# Side-chain swaps in a minibinder against a plasmid stabilization protein

Our target is the plasmid stabilization system protein from Terriglobus roseus.

Target sequence: MAFPIELTRRAERDLAHIAKFVEVQLHQAASDWFVGLTDTILSLRHLPKRGSLVAGKSGRRQLFYGSKPHVYKVIYVVNDTAGKVTILQVRHGARRPIR

Starting minibinder: RRRRRRRRLRNKRELNGKQKKAIKLLRQLIRRSAAARRSSASSSDSERELDRLEREYDDDGDEDEEEMLRDFAEFLESLIREYDEELA

A model of the two together, with the target as the first chain:
Amino acid sequence: MAFPIELTRRAERDLAHIAKFVEVQLHQAASDWFVGLTDTILSLRHLPKRGSLVAGKSGRRQLFYGSKPHVYKVIYVVNDTAGKVTILQVRHGARRPIR
Amino acid sequence: RRRRRRRRLRNKRELNGKQKKAIKLLRQLIRRSAAARRSSASSSDSERELDRLEREYDDDGDEDEEEMLRDFAEFLESLIREYDEELA
């Protein structure tokens, strides 16, 4: 069953800014990258628990997109009771994980 | 024969199509989220959870947003440079 996707205000701002930068570039590499990011986010409508749990943050998950050295994280939660996925943030992946 | 990239015109047309599709999907997501916040379309538990999550992440700081934008601009420039160099 598909889970509807919701965005927090922070996630909306993250994605809106990303889309604006990509739109201005008018370049195939930026366009292809952005299409892949959007597909990754929408893929969470199915099997949303496949993302890794974020250490120390109960219930938060992350799904990675991109390739080194530029990997981005989609941070989200799955609400099983409400049957939805909420995207919390989209940001650059850290080169060194915080412990 | 000239070394100009004759595929540039065709690539530009495809680029616009891909960009429009991705932007359309993103705008759909944004509109749906804004409507849900305004209309209480979800249950009271779901609305309360979303409000809690928004407070928590809004408190992570406005400085992160500026850093994210700078990081992304640098990333796009690098991505485009690598792509163009690969085709050279």

Every structure and outcome here comes from computation, and none from experiment.

## Round 1: D to A at position 64, S to F at position 78

We begin with two swaps in the binder. Its loop residue D64 forms a salt bridge with target R91, while S78, in helix 4, only grazes target H70.

The pair is predicted to be harmless, and the starting design remains the current lead. A64 makes no lasting contact, F78 rests against H70, and binder D60 pairs with target R10. These additions may offset the lost bridge.

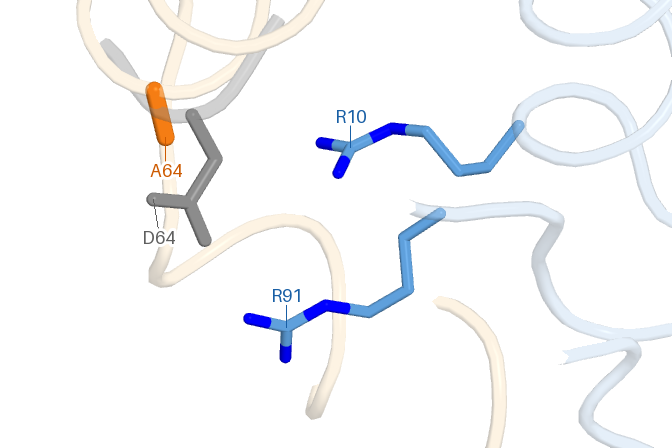
D to A at position 64, with the old side chain gray, the new one orange, and target R10 and R91 blue. Each close-up shows one of several predicted models, with close polar atoms joined by dashes; the description keeps to bonds found in a majority of the models.

## Round 2: D to E at position 64, L to P at position 76, L to F at position 79

Binder D64 bridges to target R91. In helix 4, L76 lies against target F21, V22 and A30, and L79 against target A29 and W33.

Computed binding goes down. The variant cannot be placed reliably, so its contacts are unknown. Proline, which disrupts helices, is a natural suspect, though we cannot separate the swaps.

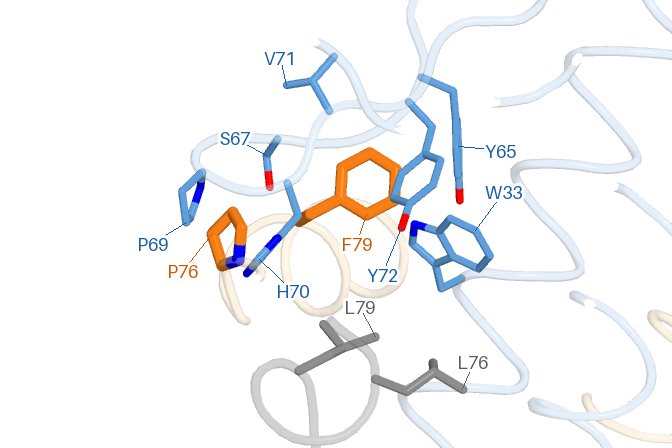
L to F at position 79 and L to P at position 76, overlaid on the earlier pose near target W33, H70 and Y72.

## Round 3: A to L at position 22, D to E at position 64

Both side chains grow here. Binder A22, in helix 2, touches target F34 and V35, and D64 pairs with target R91.

Predicted binding hardly moves, and we keep neither swap. L22 meets target V35 and T38, while E64 reaches target R10 and R91. Binder Q19 and I23 lose contacts, however, which perhaps cancels any benefit.

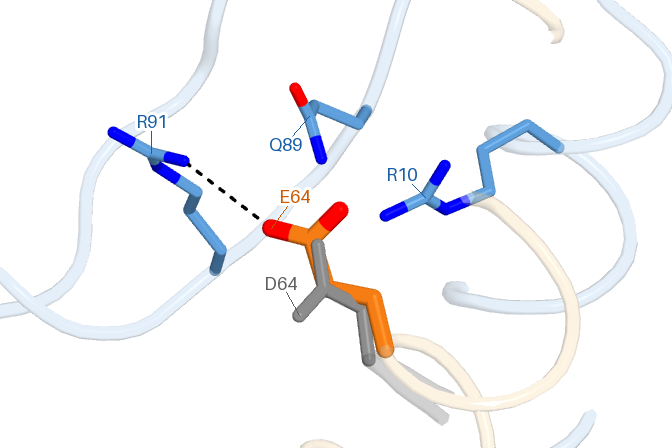
D to E at position 64, with target R10, Q89 and R91.

## Round 4: E to D at position 54

Now consider shortening an acid in binder helix 3. E54 sits against target T8 and R9, forming a salt bridge with the latter.

This variant is predicted to bind more tightly and becomes the current lead. D54 keeps those contacts and adds a hydrogen bond to the R9 backbone, so the shorter acid seems better placed. Elsewhere, binder E49 gains a bridge to target K84, while binder Q19 loses a hydrogen bond.

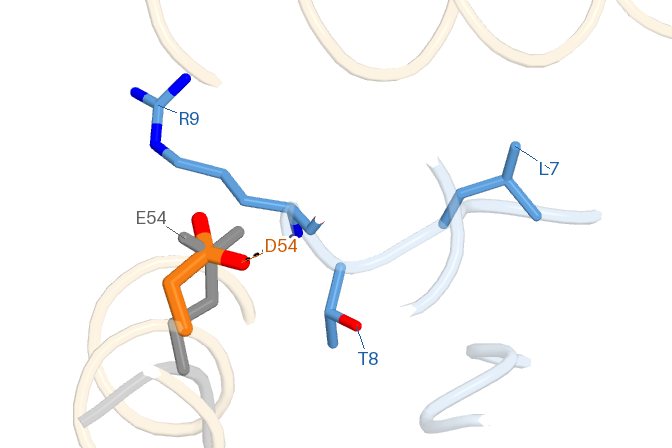
E to D at position 54, with target L7, T8 and R9.

## Round 5: D to E at position 62

The opposite swap lengthens D62, a binder loop residue with no stable target partner.

The prediction is essentially unchanged, and the current lead stays. E62 finds no partner either, which probably explains why its length matters little.

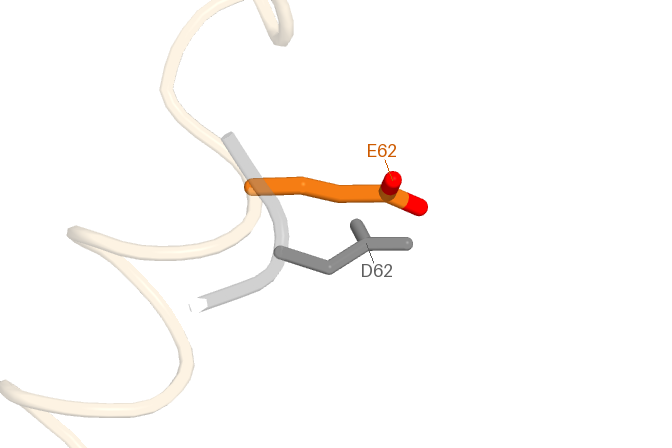
D to E at position 62, with no target residue near enough to show.

## Round 6: M to A at position 68

Binder M68, in helix 4, leans on target D14. What happens when we trim it to a methyl group?

The swap is predicted to be harmless, but is not carried forward. A68 merely brushes target R95, suggesting that the methionine contact contributes little.

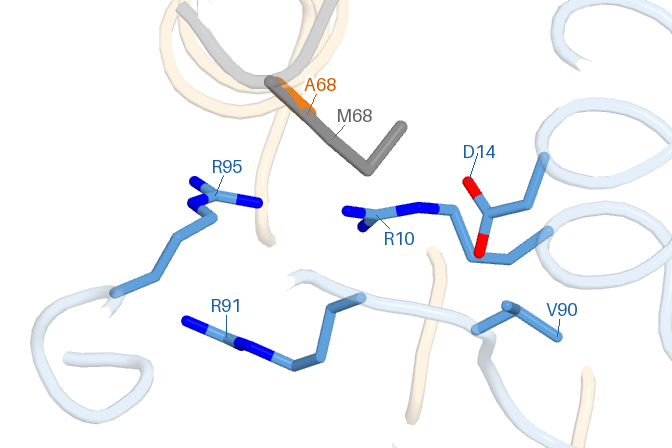
M to A at position 68, near target D14, R91 and R95.

## Round 7: Y to L at position 83

Farther along binder helix 4, Y83 lies against target H27 and A29. Leucine offers a smaller, nonaromatic side chain.

We get a large predicted loss, with no dependable arrangement of the complex. The broad tyrosine ring may anchor this end of the helix in a way leucine cannot.

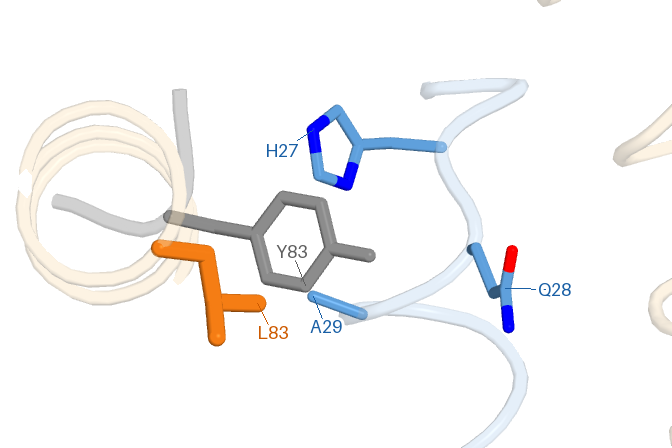
Y to L at position 83, with target H27, Q28 and A29.

## Round 8: L to H at position 69

Binder L69, also in helix 4, touches target H17 and F21. Histidine puts a polar ring there.

It comes out ahead in the prediction and joins D54 in the current lead. H69 contacts only H17, while binder S46 gains a hydrogen bond to target K84 and binder M68 reaches target I18. A polar ring may suit its histidine neighbor, although the contacts offer no clear explanation.

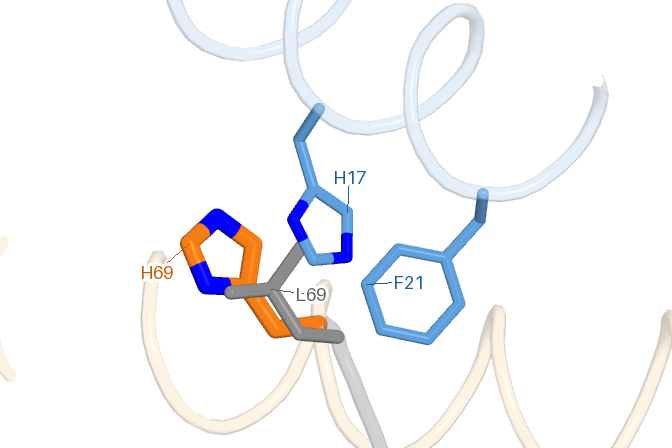
L to H at position 69, with target H17 and F21.

## Round 9: K to F at position 18, E to R at position 67

Both old residues form salt bridges: binder K18, in helix 2, with target D32, and binder E67, in helix 4, with target R95.

The variant is predicted to bind more weakly. Neither replacement holds a target contact. Phenylalanine has no charge and arginine has the same charge as R95, so either broken bridge could be responsible.

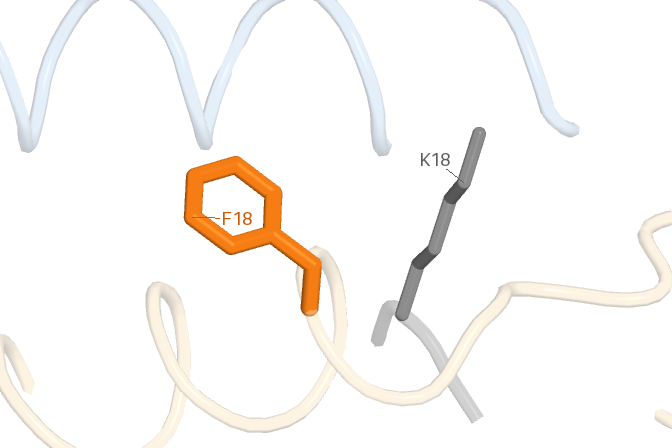
K to F at position 18, with the old binder overlaid on the new pose and no target residue close enough to show.

## Round 10: L to H at position 29, I to Y at position 80, E to N at position 82

In binder helix 2, L29 nestles among target I5, L7 and L42. In helix 4, I80 touches target Q25 and H27, while E82 has no regular partner.

Computed binding goes down sharply, and the binder's placement becomes uncertain. A polar histidine among hydrophobic residues could be costly, as could a bulky tyrosine, but the blame remains shared.

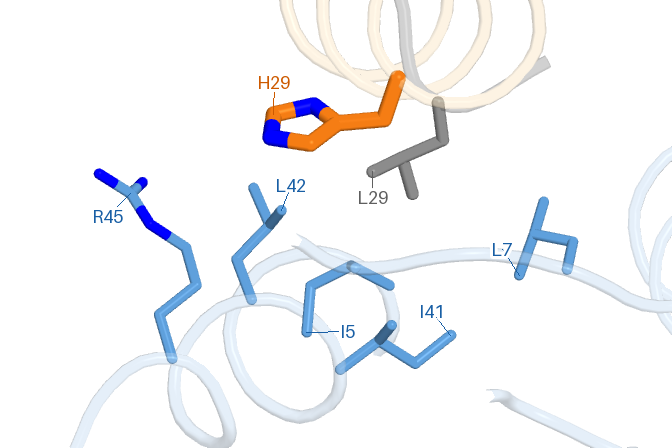
L to H at position 29, near target I5, L7 and L42.

## Round 11: L to F at position 29

This time binder L29 changes alone, offering target I5, L7 and L42 a larger hydrophobic partner.

The design comes out far behind in the prediction. F29 retains only the L42 contact. Being hydrophobic is apparently not enough, and the site may need leucine's branched shape more than a rigid ring.

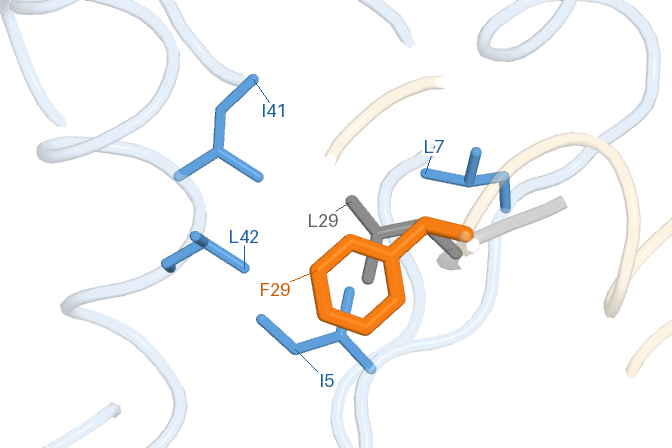
L to F at position 29, with target I5, L7, I41 and L42.

## Round 12: L to E at position 26

One helical turn away, binder L26 rests on target L15. Glutamate introduces a negative charge.

The swap is predicted to be very harmful. E26 lies against target A19 and F34 instead, and binder L25 and I30 lose contacts too. The likely cost is burying a charge on a hydrophobic surface.

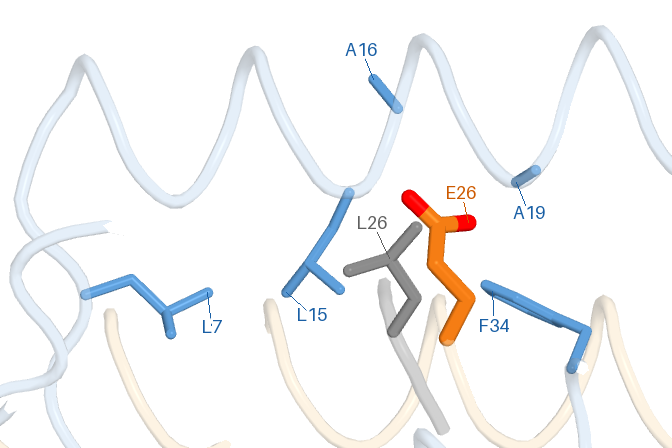
L to E at position 26, near target L15, A19 and F34.

## Round 13: E to K at position 65, F to M at position 75

Back in binder helix 4, E65 bridges to target R13, close to the target's acidic D14. Binder F75 sits among target W33, H70 and Y72.

Together the swaps give a predicted loss. K65 has no lasting contact, while M75 keeps the same neighbors. The missing bridge, the missing aromatic ring or both could account for it.

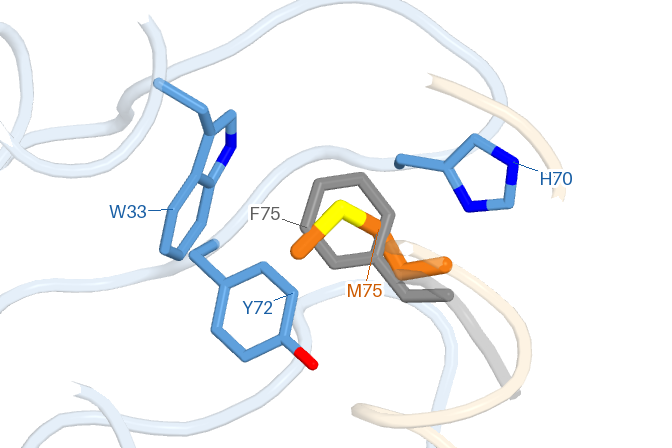
F to M at position 75, with target W33, H70 and Y72.

## Round 14: I to T at position 80

Binder I80 spans target Q25 and H27. Threonine is similarly branched, but smaller and more polar.

The prediction puts it behind the current lead. T80 touches H27 but no longer Q25, so isoleucine's extra nonpolar surface probably matters.

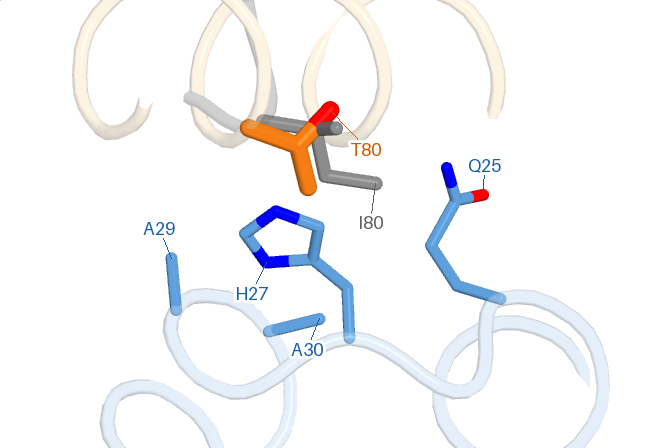
I to T at position 80, with target Q25, H27, A29 and A30.

## Round 15: L to I at position 26, L to M at position 76

Two binder leucines change shape while staying hydrophobic. L26 touches target L15, and L76 touches target F21, V22, Q25 and A30.

Computed binding goes up, and both swaps enter the current lead. I26 meets target L15, F34 and T38, while M76 meets target F21, A30 and W33. Binder R27 also gains a bridge to target E23. A closer hydrophobic fit is plausible, though neither swap can claim the credit alone.

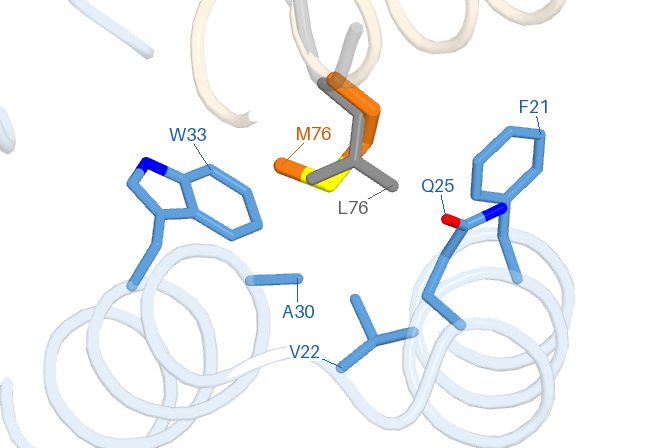
L to M at position 76, near target F21, A30 and W33.

## Round 16: R to Q at position 27, R to T at position 37, M to Q at position 68

In binder helix 2, R27 pairs with target E23. Binder R37 bridges to target E12, hydrogen-bonds to the target's L7 backbone and lies against its like-charged R9. Binder M68 touches target D14 and I18.

The variant is predicted to bind much more weakly. Q27 and T37 let go of the target, while Q68 reaches target R91 and the H92 backbone. Since position 68 tolerates alanine, the lost arginines are the likelier cause.

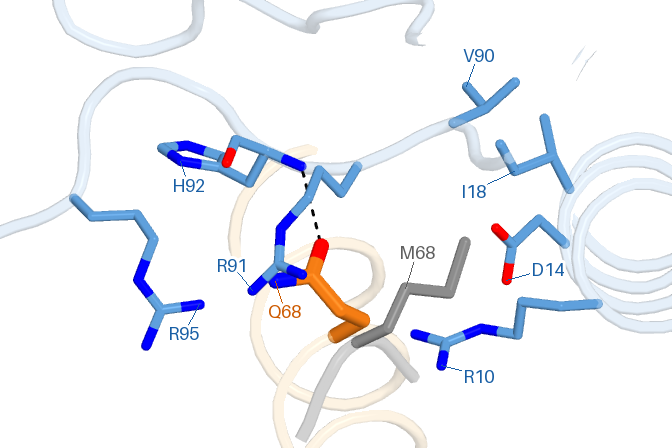
M to Q at position 68, near target D14, I18, R91 and H92.

## Round 17: Y to S at position 57, M to S at position 68

Binder Y57, in helix 3, lies against target R60 and L88 and hydrogen-bonds to R60. Binder M68 again starts against target D14 and I18.

The pair comes out about level in the prediction, so the current lead stands. Both serines only skim the target, while binder H69 gains a hydrogen bond to target D14. Neither large side chain appears essential.

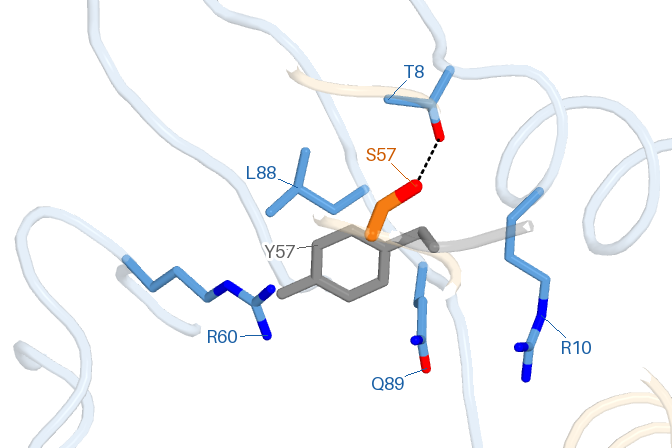
Y to S at position 57, near target R10, R60 and L88.

## Round 18: E to K at position 14, L to E at position 25, Y to V at position 57

The binder's loop residue E14 has no stable partner. Its L25, in helix 2, touches target L42, and its Y57 engages target R60 and L88.

The combination is predicted to be helpful, and we keep it. K14 stays free, E25 still touches L42, and V57 meets target R10 and L88. Binder R13 and L53 reach target L26 and V77, respectively, although binder D58 loses a salt bridge. Valine may let helix 3 settle better, but its effect is not isolated.

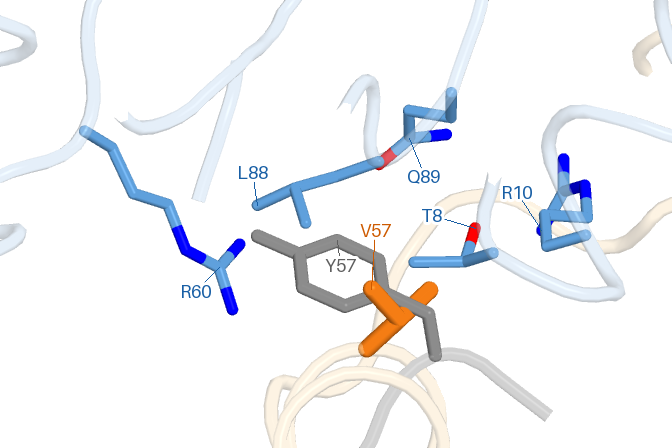
Y to V at position 57, near target R10, R60 and L88.

## The accumulated swaps

The best design overall comes from round 18 and carries K14, E25, I26, D54, V57, H69 and M76. It is predicted to bind far more tightly than the start, with a confidently modelled interface.

Final sequence: RRRRRRRRLRNKRKLNGKQKKAIKEIRQLIRRSAAARRSSASSSDSERELDRLDREVDDDGDEDEEEMHRDFAEFMESLIREYDEELA

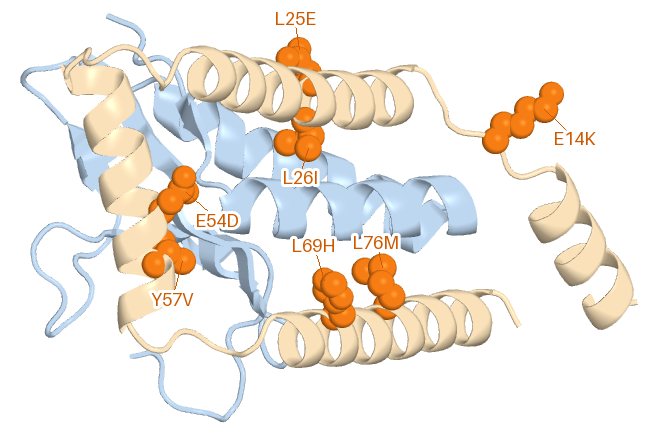
The whole final complex, with the target pale blue, the binder pale orange and the changed side chains as orange spheres.

So what does this target want? In binder helix 2, the predictions favor branched hydrophobic residues at positions 26 and 29, and probably arginines at 27 and 37, facing target E23 and E12. In helix 3, they favor a short acid at 54, beside target R9.

Along helix 4, they favor histidine at 69, isoleucine at 80 and tyrosine at 83. Binder F72, F75, M76 and L79 form a hydrophobic face around target W33, although F72 is untested and the others change only in combination. Positions 57, 62, 64 and 68 allow more freedom.

The predictions argue against an acid at 26, a bulky ring at 29 and smaller side chains at 80 or 83. Less certainly, they also discourage proline in helix 4 and reversing the charges at 65 or 67, which face target arginines.